Q: How does a small protein hold on to an exposed β-strand, where the backbone offers hydrogen bonds and the side chains mix greasy, polar and charged groups? That is the problem at this site on a Bifidobacterium ABC transporter.

The target sequence is MLRLNNIMPLSKSSARVVEEKRVTGRLEFTCTFTLNDTADRPWAQEMTVDINVSLMGEHDNRAELMHAQNTYAVGFTEAADGASPEVTDAVWPYVRPDVVECFRTYGLPADAIPLHMMASGDDGSVEDAAVPV

The starting 73-residue minibinder is SDKTFVYRMKIIIFLYEDPETGELDRVPVGIAYIWKDEDGNVQVEYEIFDKATEEMEEEFLEEVEKEVEEMEQ

Here is the predicted structure of the unmutated complex.
């Protein structure tokens, strides 16, 4: 089983892109996890978490409200082979506080941020069902 | 590294002005998780929240489909 042994924040950046003047529309919150191997660092892998909050109006008019990028040095019991559900679930408890702080800094609804990352099979347990009893 | 793997969480919330009260209100619609598995196939898991209308759900699923198509590119 893949386990997180250590995680260390490397950088955090964020910016308000547009002052929100519209109070109606579709708010879209996206959190993108990208895992990369390193070659010349004391740590084997880095996780980049890109945060985007946008307000989508009619006719696909998108207004980006905020963008953030947080980067973490990560070490697992074995090198992770990608930003899979298992990997993202393992880092989420350490990443989530930074996402929440970012939302609060820019007055965004932090209560929308889930406590747990939904991993593949958590809801339906499809992988567990593929291993019959 | 030559390999970049992406896992994406997306949440949609409708913001509207209640016509009866004039108050700004929020309806959480749904959450989706989108990623590429080891074989390069795009996987999706999602949940629709209990206050979402059928129209909101349809719009949410259209956006999820767009994200899947983008990740397949």
């Amino acid at each position: 089983m893949l386990r997180l042994n250590n995680i260390m924040p490397l950088s955090k950046s964020s910016a308000r892109v547009v002052e929100e003047k519209r109070v109606t529309g579709r708010l879209e919150f996206t959190c993108t996890f990208t895992l990369n191997d390193t070659a010349d660092r004391p740590w084997a892998q880095e996780m980049t978490v890109d945060i985007n909050v946008s307000l989508m109006g009619e006719h696909d008019n998108r207004a980006e409200l905020m963008h953030a990028q947080n980067t973490y040095a990560v070490g697992f019991t074995e090198a992770a082979d990608g930003a899979s559900p298992e990997v993202t679930d393992a880092v989420w408890p350490y990443v989530r506080p930074d996402v929440v702080e970012c939302f609060r800094t820019y007055g965004l609804p932090a209560d929308a941020i889930p406590l747990h990352m939904m991993a593949s099979g958590d809801d339906g347990s499809v992988e567990d069902a593929a291993v019959p009893v | 590294s030559d390999k970049t793997f992406v896992y994406r969480m997306k949440i949609i919330i409708f913001l509207y002005e209640d016509p009866e009260t004039g108050e700004l209100d929020r309806v959480p619609v749904g959450i989706a998780y989108i990623w590429k598995d080891e074989d390069g196939n795009v996987q999706v898991e999602y949940e629709i929240f209990d206050k979402a209308t059928e129209e909101m759900e349809e719009e949410f699923l259209e956006e999820v489909e767009k994200e899947v198509e983008e990740m397949e590119q």

A: The binder's first strand pairs with the target's, running from about target F33 to G25. Every structure and effect here is computed, and none has been confirmed by experiment. Mutations are always in the binder, and each step is compared with the best design so far.

Q: What do R8Y, E47P and K66L do?

A: Computed binding goes down sharply. Binder R8 lies against target T30 and hydrogen-bonds to T32, whereas tyrosine only rests on T32. That lost bond may matter, though proline, which lacks a backbone NH, could also disturb the binder's third strand. Position 66 makes no lasting contact.

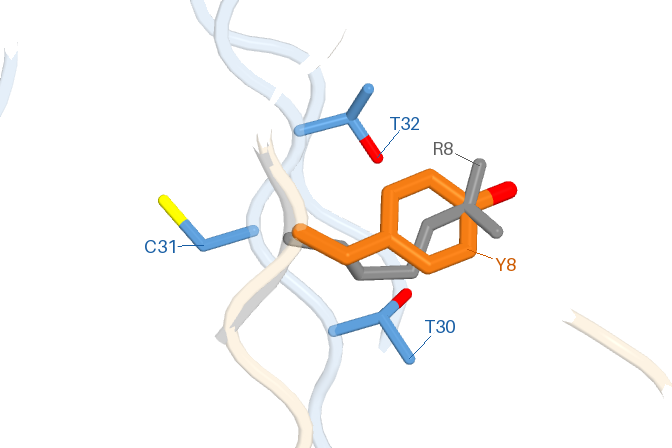
R8Y beside target T30, C31 and T32, with the old side chain gray, the new one orange and the target blue. Each close-up shows one of several predicted models, with close polar atoms joined by dashes; some don't hold up in repeat predictions, and the text doesn't count them.

Q: And F5A, Y16F and R26M?

A: The calculation is indifferent. Alanine keeps target G82 but gives up D81 and A83, methionine drops the salt bridge to target D111, and position 16 still grazes target T24. Neither the ring at 5 nor that bridge appears essential.

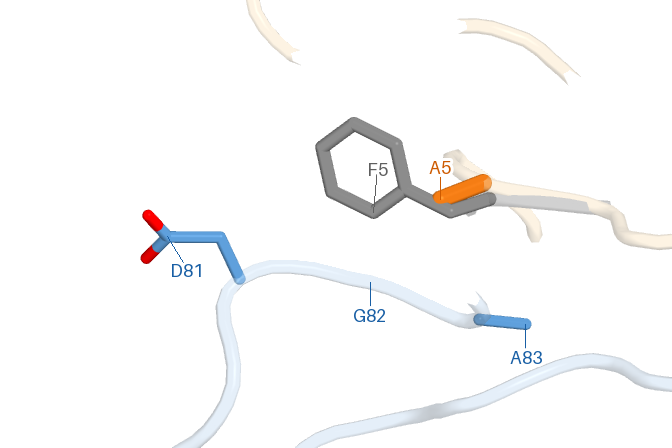
F5A with target D81, G82 and A83.

Q: What about F5Y, L15Y and E17K?

A: The calculation disfavors them. Y5 leaves the target's D81–A83 loop, Y15 switches its backbone bond from target G25 to L27, and K17 just brushes G25. Binder Y7 and M9 also lose target P85 and F29, suggesting a shifted pairing that no single mutation can be blamed for.

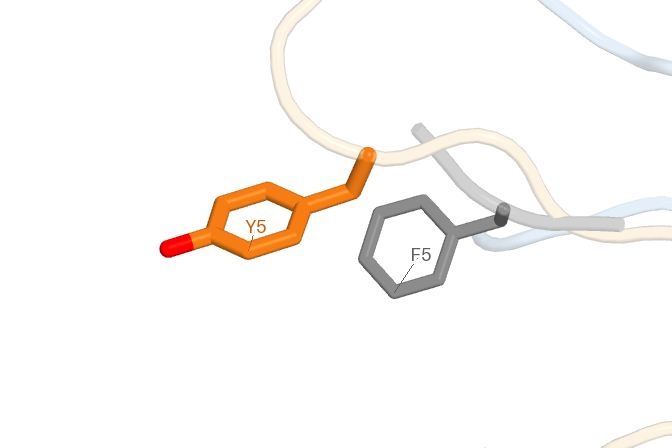
F5Y, with the old binder laid onto the new pose and no target residue near enough to draw.

Q: How do I13T and F14W fare?

A: Computed binding goes up, and this becomes the best design so far. Threonine keeps the backbone bond to target L27 while shedding isoleucine's packing there. Tryptophan, like phenylalanine, lies against target R26. Its larger ring may suit arginine's flat, charged group better, but the two mutations are not separated.

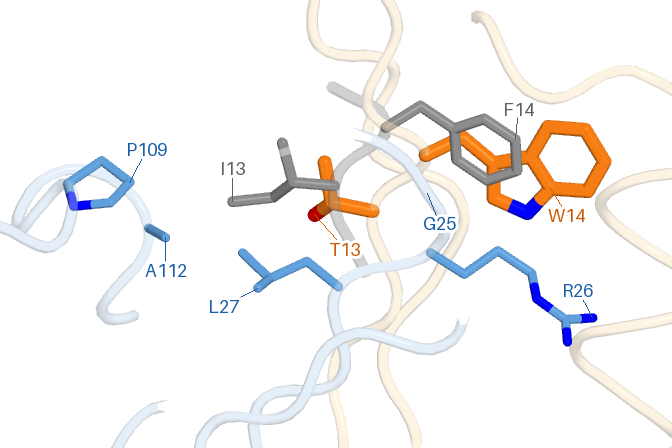
I13T and F14W among target G25, R26, L27, P109 and A112.

Q: With those in place, what of Y7F, L15I and Y46M?

A: Predicted binding holds level. F7 loses tyrosine's hydrogen bond to the target M117 backbone but stays nestled among F33, P85 and T88, so the hydroxyl seems dispensable. I15 keeps leucine's contacts, and position 46 is away from the interface.

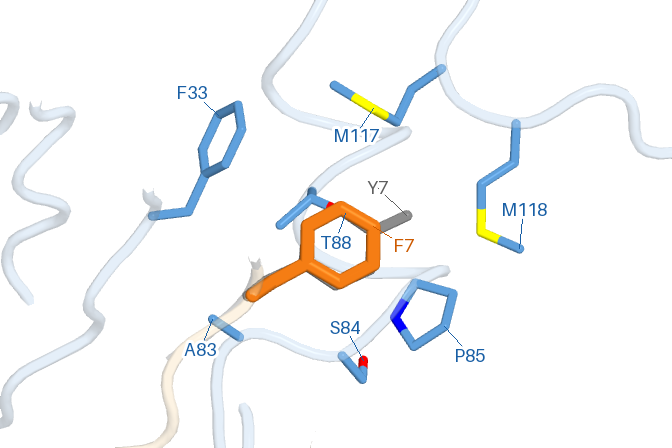
Y7F amid target F33, P85, T88 and M117.

Q: Next, I11M and L15K?

A: The prediction hardly moves. M11 loses side-chain contact with target F29 and P114, and K15 with V23 and T24. Both keep their backbone bonds, which may count for more here.

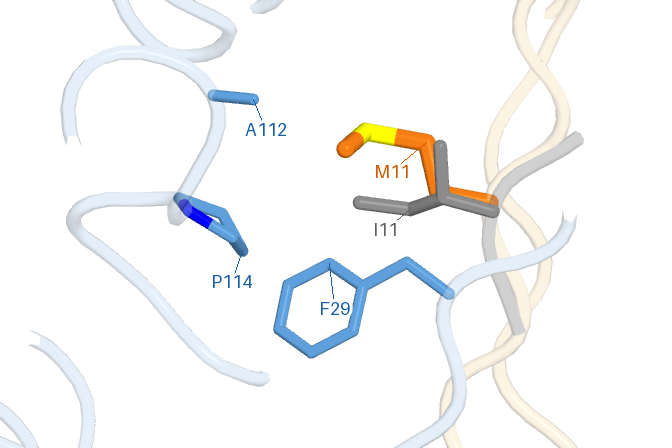
I11M near target F29, A112 and P114.

Q: What happens with V6I, T13I and E45K?

A: Computed binding drops. I13 bonds to the target L27 backbone just as threonine does, I6 stays marginal, and K45 touches target M118 and bonds to A119. Undoing I13T may contribute, but the contacts don't explain the decline.

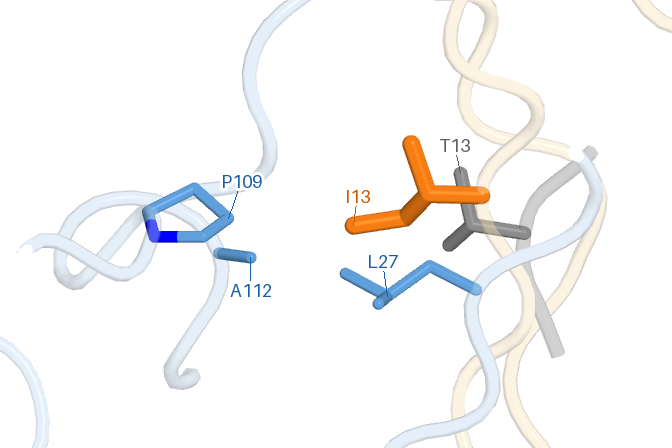
T13I near target L27, P109 and A112.

Q: And I11G with E59K?

A: The calculation has no real preference. Glycine keeps the backbone bond to target F29 with no side chain at all. K59 replaces a salt bridge to target R26 with a like-charge encounter, yet the pair is tolerated.

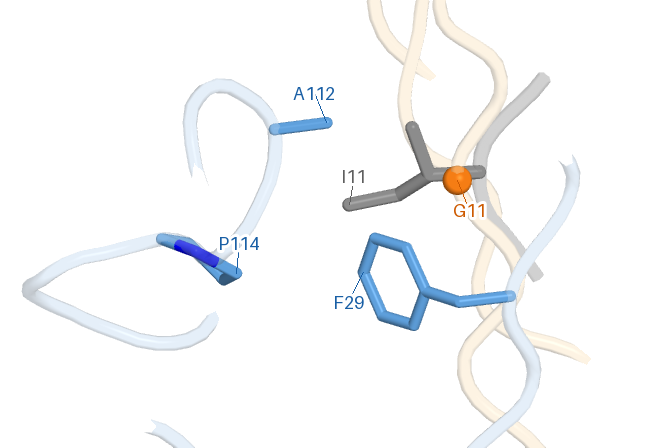
I11G near target F29, A112 and P114.

Q: What about R8A and I31M?

A: They are strongly disfavored by the calculation. Alanine is too short to reach across target T30 and cannot hydrogen-bond to T32, while M31 still meets target P114. Both replacements of binder R8 accompany large losses, which implicates its polar reach, though neither comes alone.

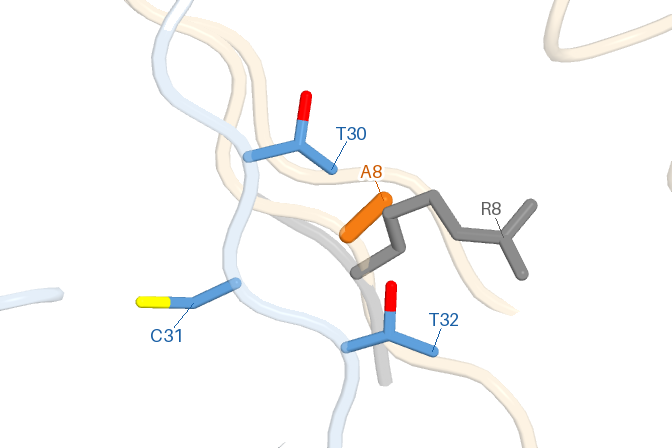
R8A opposite target T30, C31 and T32.

Q: How about K10I, E65D and V68E?

A: Computed binding goes down. Isoleucine trades the salt bridge with target E28 for nonpolar contact with E28 and T30. Positions 65 and 68 have no lasting target contact, although a new charge at 68 could unsettle the binder's helix.

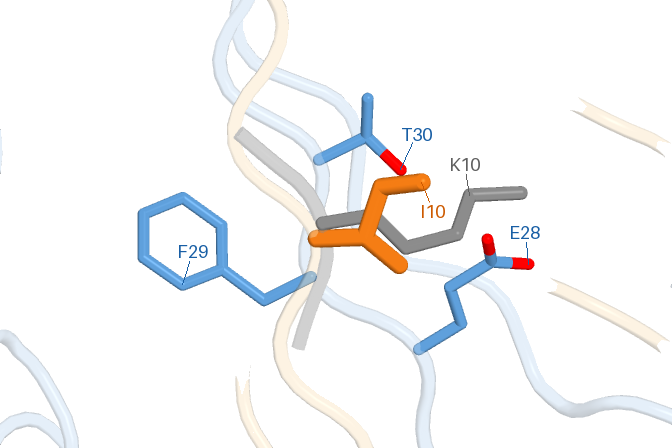
K10I beside target E28, F29 and T30.

Q: What do K3I, Y7I and Y33V give?

A: The calculation disfavors the set. I7 loses packing against target F33, P85 and M117. V33 retains target M118 but loses its backbone hydrogen bond there, along with M117 and A119. Position 3 stays peripheral. Removing both rings plausibly leaves this hydrophobic patch poorly covered.

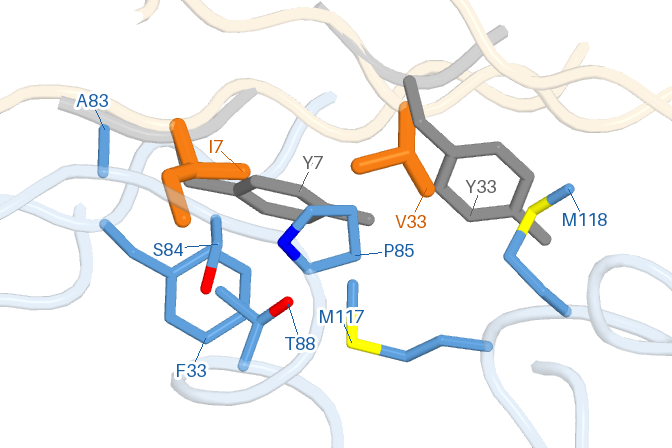
Y7I and Y33V around target F33, P85, M117 and M118.

Q: And Y7F with E63D?

A: Computed binding is essentially unchanged. Phenylalanine again fills tyrosine's place without the hydroxyl bond. D63 gains a salt bridge to target R26 but remains near the like-charged E28.

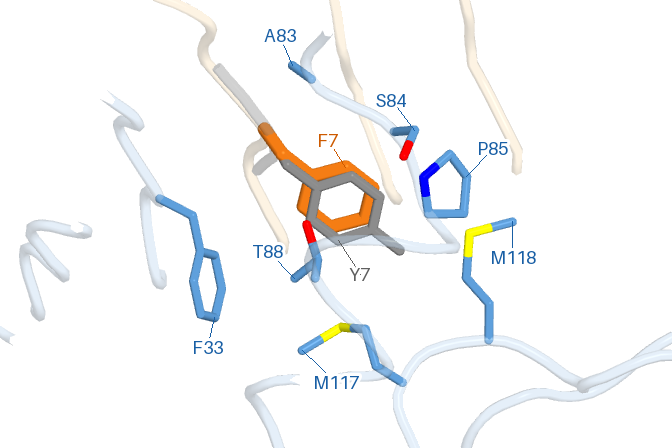
Y7F with target F33, P85, M117 and M118.

Q: What if Y7F comes with Y33I and E65F?

A: Computed binding falls. I33 touches target P85 and M118 but loses M117, A119 and the bond to the M118 backbone. Since Y7F is tolerated elsewhere and position 65 is off the interface, losing binder Y33 is the likeliest cause.

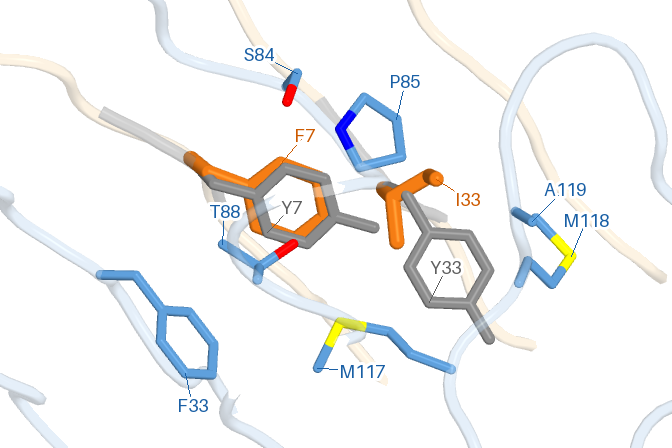
Y7F and Y33I near target F33, P85, M117, M118 and A119.

Q: How do K3R, F5Y and Y16F turn out?

A: The calculation favors them, making this the best design so far. Y5 keeps the backbone bond to target L35 and lies against L35, G82 and A83, losing D81. R3 and F16 only skim the target. The contacts don't explain the gain, and F5Y earlier belonged to a disfavored set.

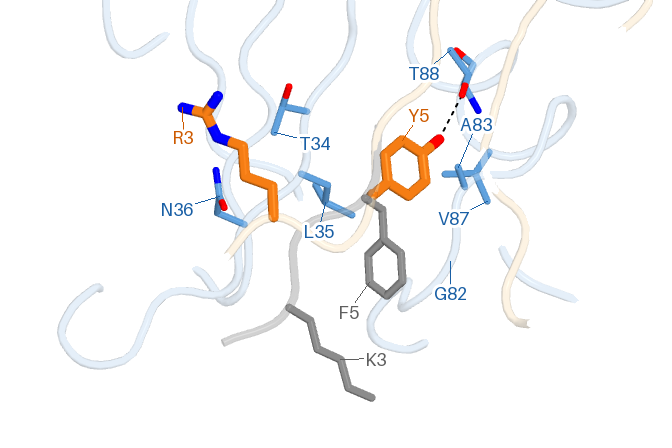
F5Y and K3R near target L35, N36, G82 and A83.

Q: From there, Y7L, K10R and I11T?

A: Computed binding goes down. L7 loses target M117, and T11 keeps only its backbone bond to target F29. R10 preserves the salt bridge to target E28 and adds T30, so if it is responsible, charge alone is not enough.

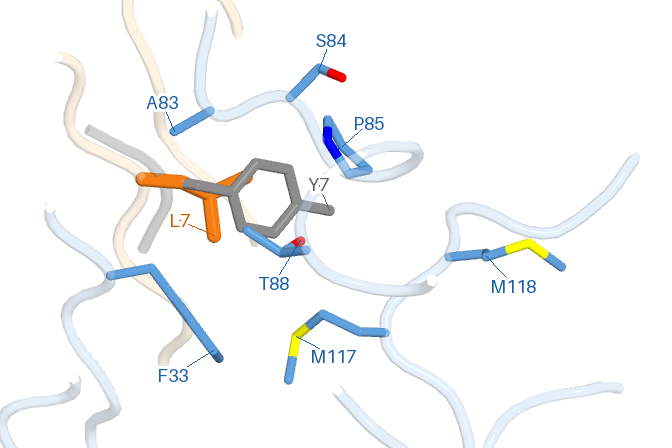
Y7L among target F33, P85, T88 and M117.

Q: And Y7L with D2L and L15F?

A: The prediction stays about the same. L7 again loses target M117, while L2 finds target D37 and A39, and F15 exchanges target T24 for V23 and P109. Either leucine suffices at 7 or those additions compensate.

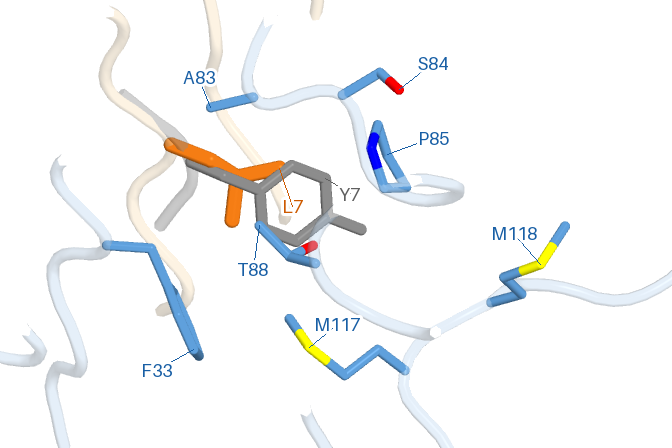
Y7L with target F33, A83, P85 and M117.

Q: What of V6I, K10R and L15F?

A: They are disfavored by the calculation. I6 remains marginal, R10 still pairs with target E28, and F15 again reaches target V23 and P109. Elsewhere, binder Y5 loses packing with target L35, and binder I31 with P114. V6I and K10R each recur in disfavored sets, so either could contribute.

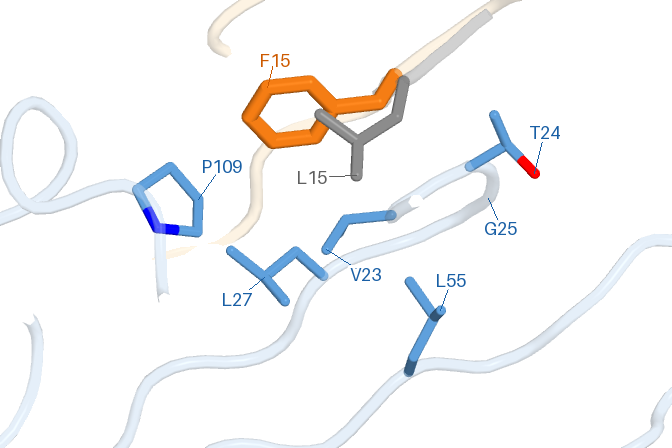
L15F near target V23, T24, L27 and P109.

Q: Which design comes out on top?

A: The one carrying I13T, F14W, K3R, F5Y and Y16F, which has a confidently predicted interface and better computed binding than the start.

Its sequence is SDRTYVYRMKIITWLFEDPETGELDRVPVGIAYIWKDEDGNVQVEYEIFDKATEEMEEEFLEEVEKEVEEMEQ

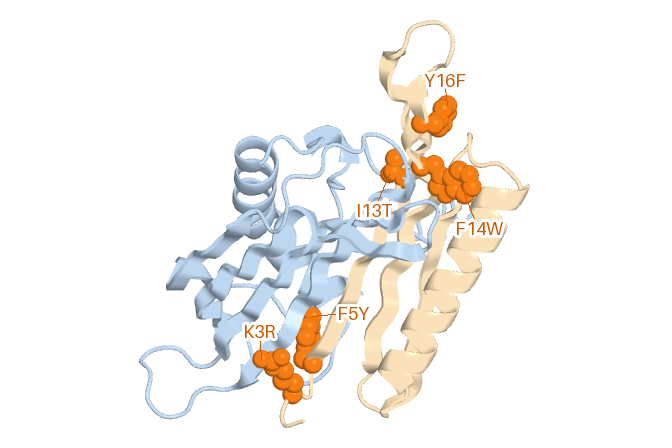
The final complex, with the target pale blue, the binder pale orange and the side chains that differ from the start as orange spheres.

Q: So what does this target want from a binder?

A: The predictions favor a continuous paired strand, with backbone bonds from binder positions 5, 7, 9, 11, 13 and 15 to the target stretch from L35 to G25. On one face, they favor a large hydrophobic residue at 7 and tyrosine at 33 around target F33, P85, M117 and M118, supported by binder M9, which is never varied. On the other, they favor arginine at 8 for target T32, lysine at 10 for target E28, and tryptophan at 14 against target R26, together with threonine at 13.

Binder positions 11 and 15 accept varied side chains when the pairing holds, and the salt bridges from binder R26 and E59 appear optional. The changes to avoid are replacing binder R8 or K10, shrinking Y33 and shifting the strand, though each is inferred from mutations made in combination.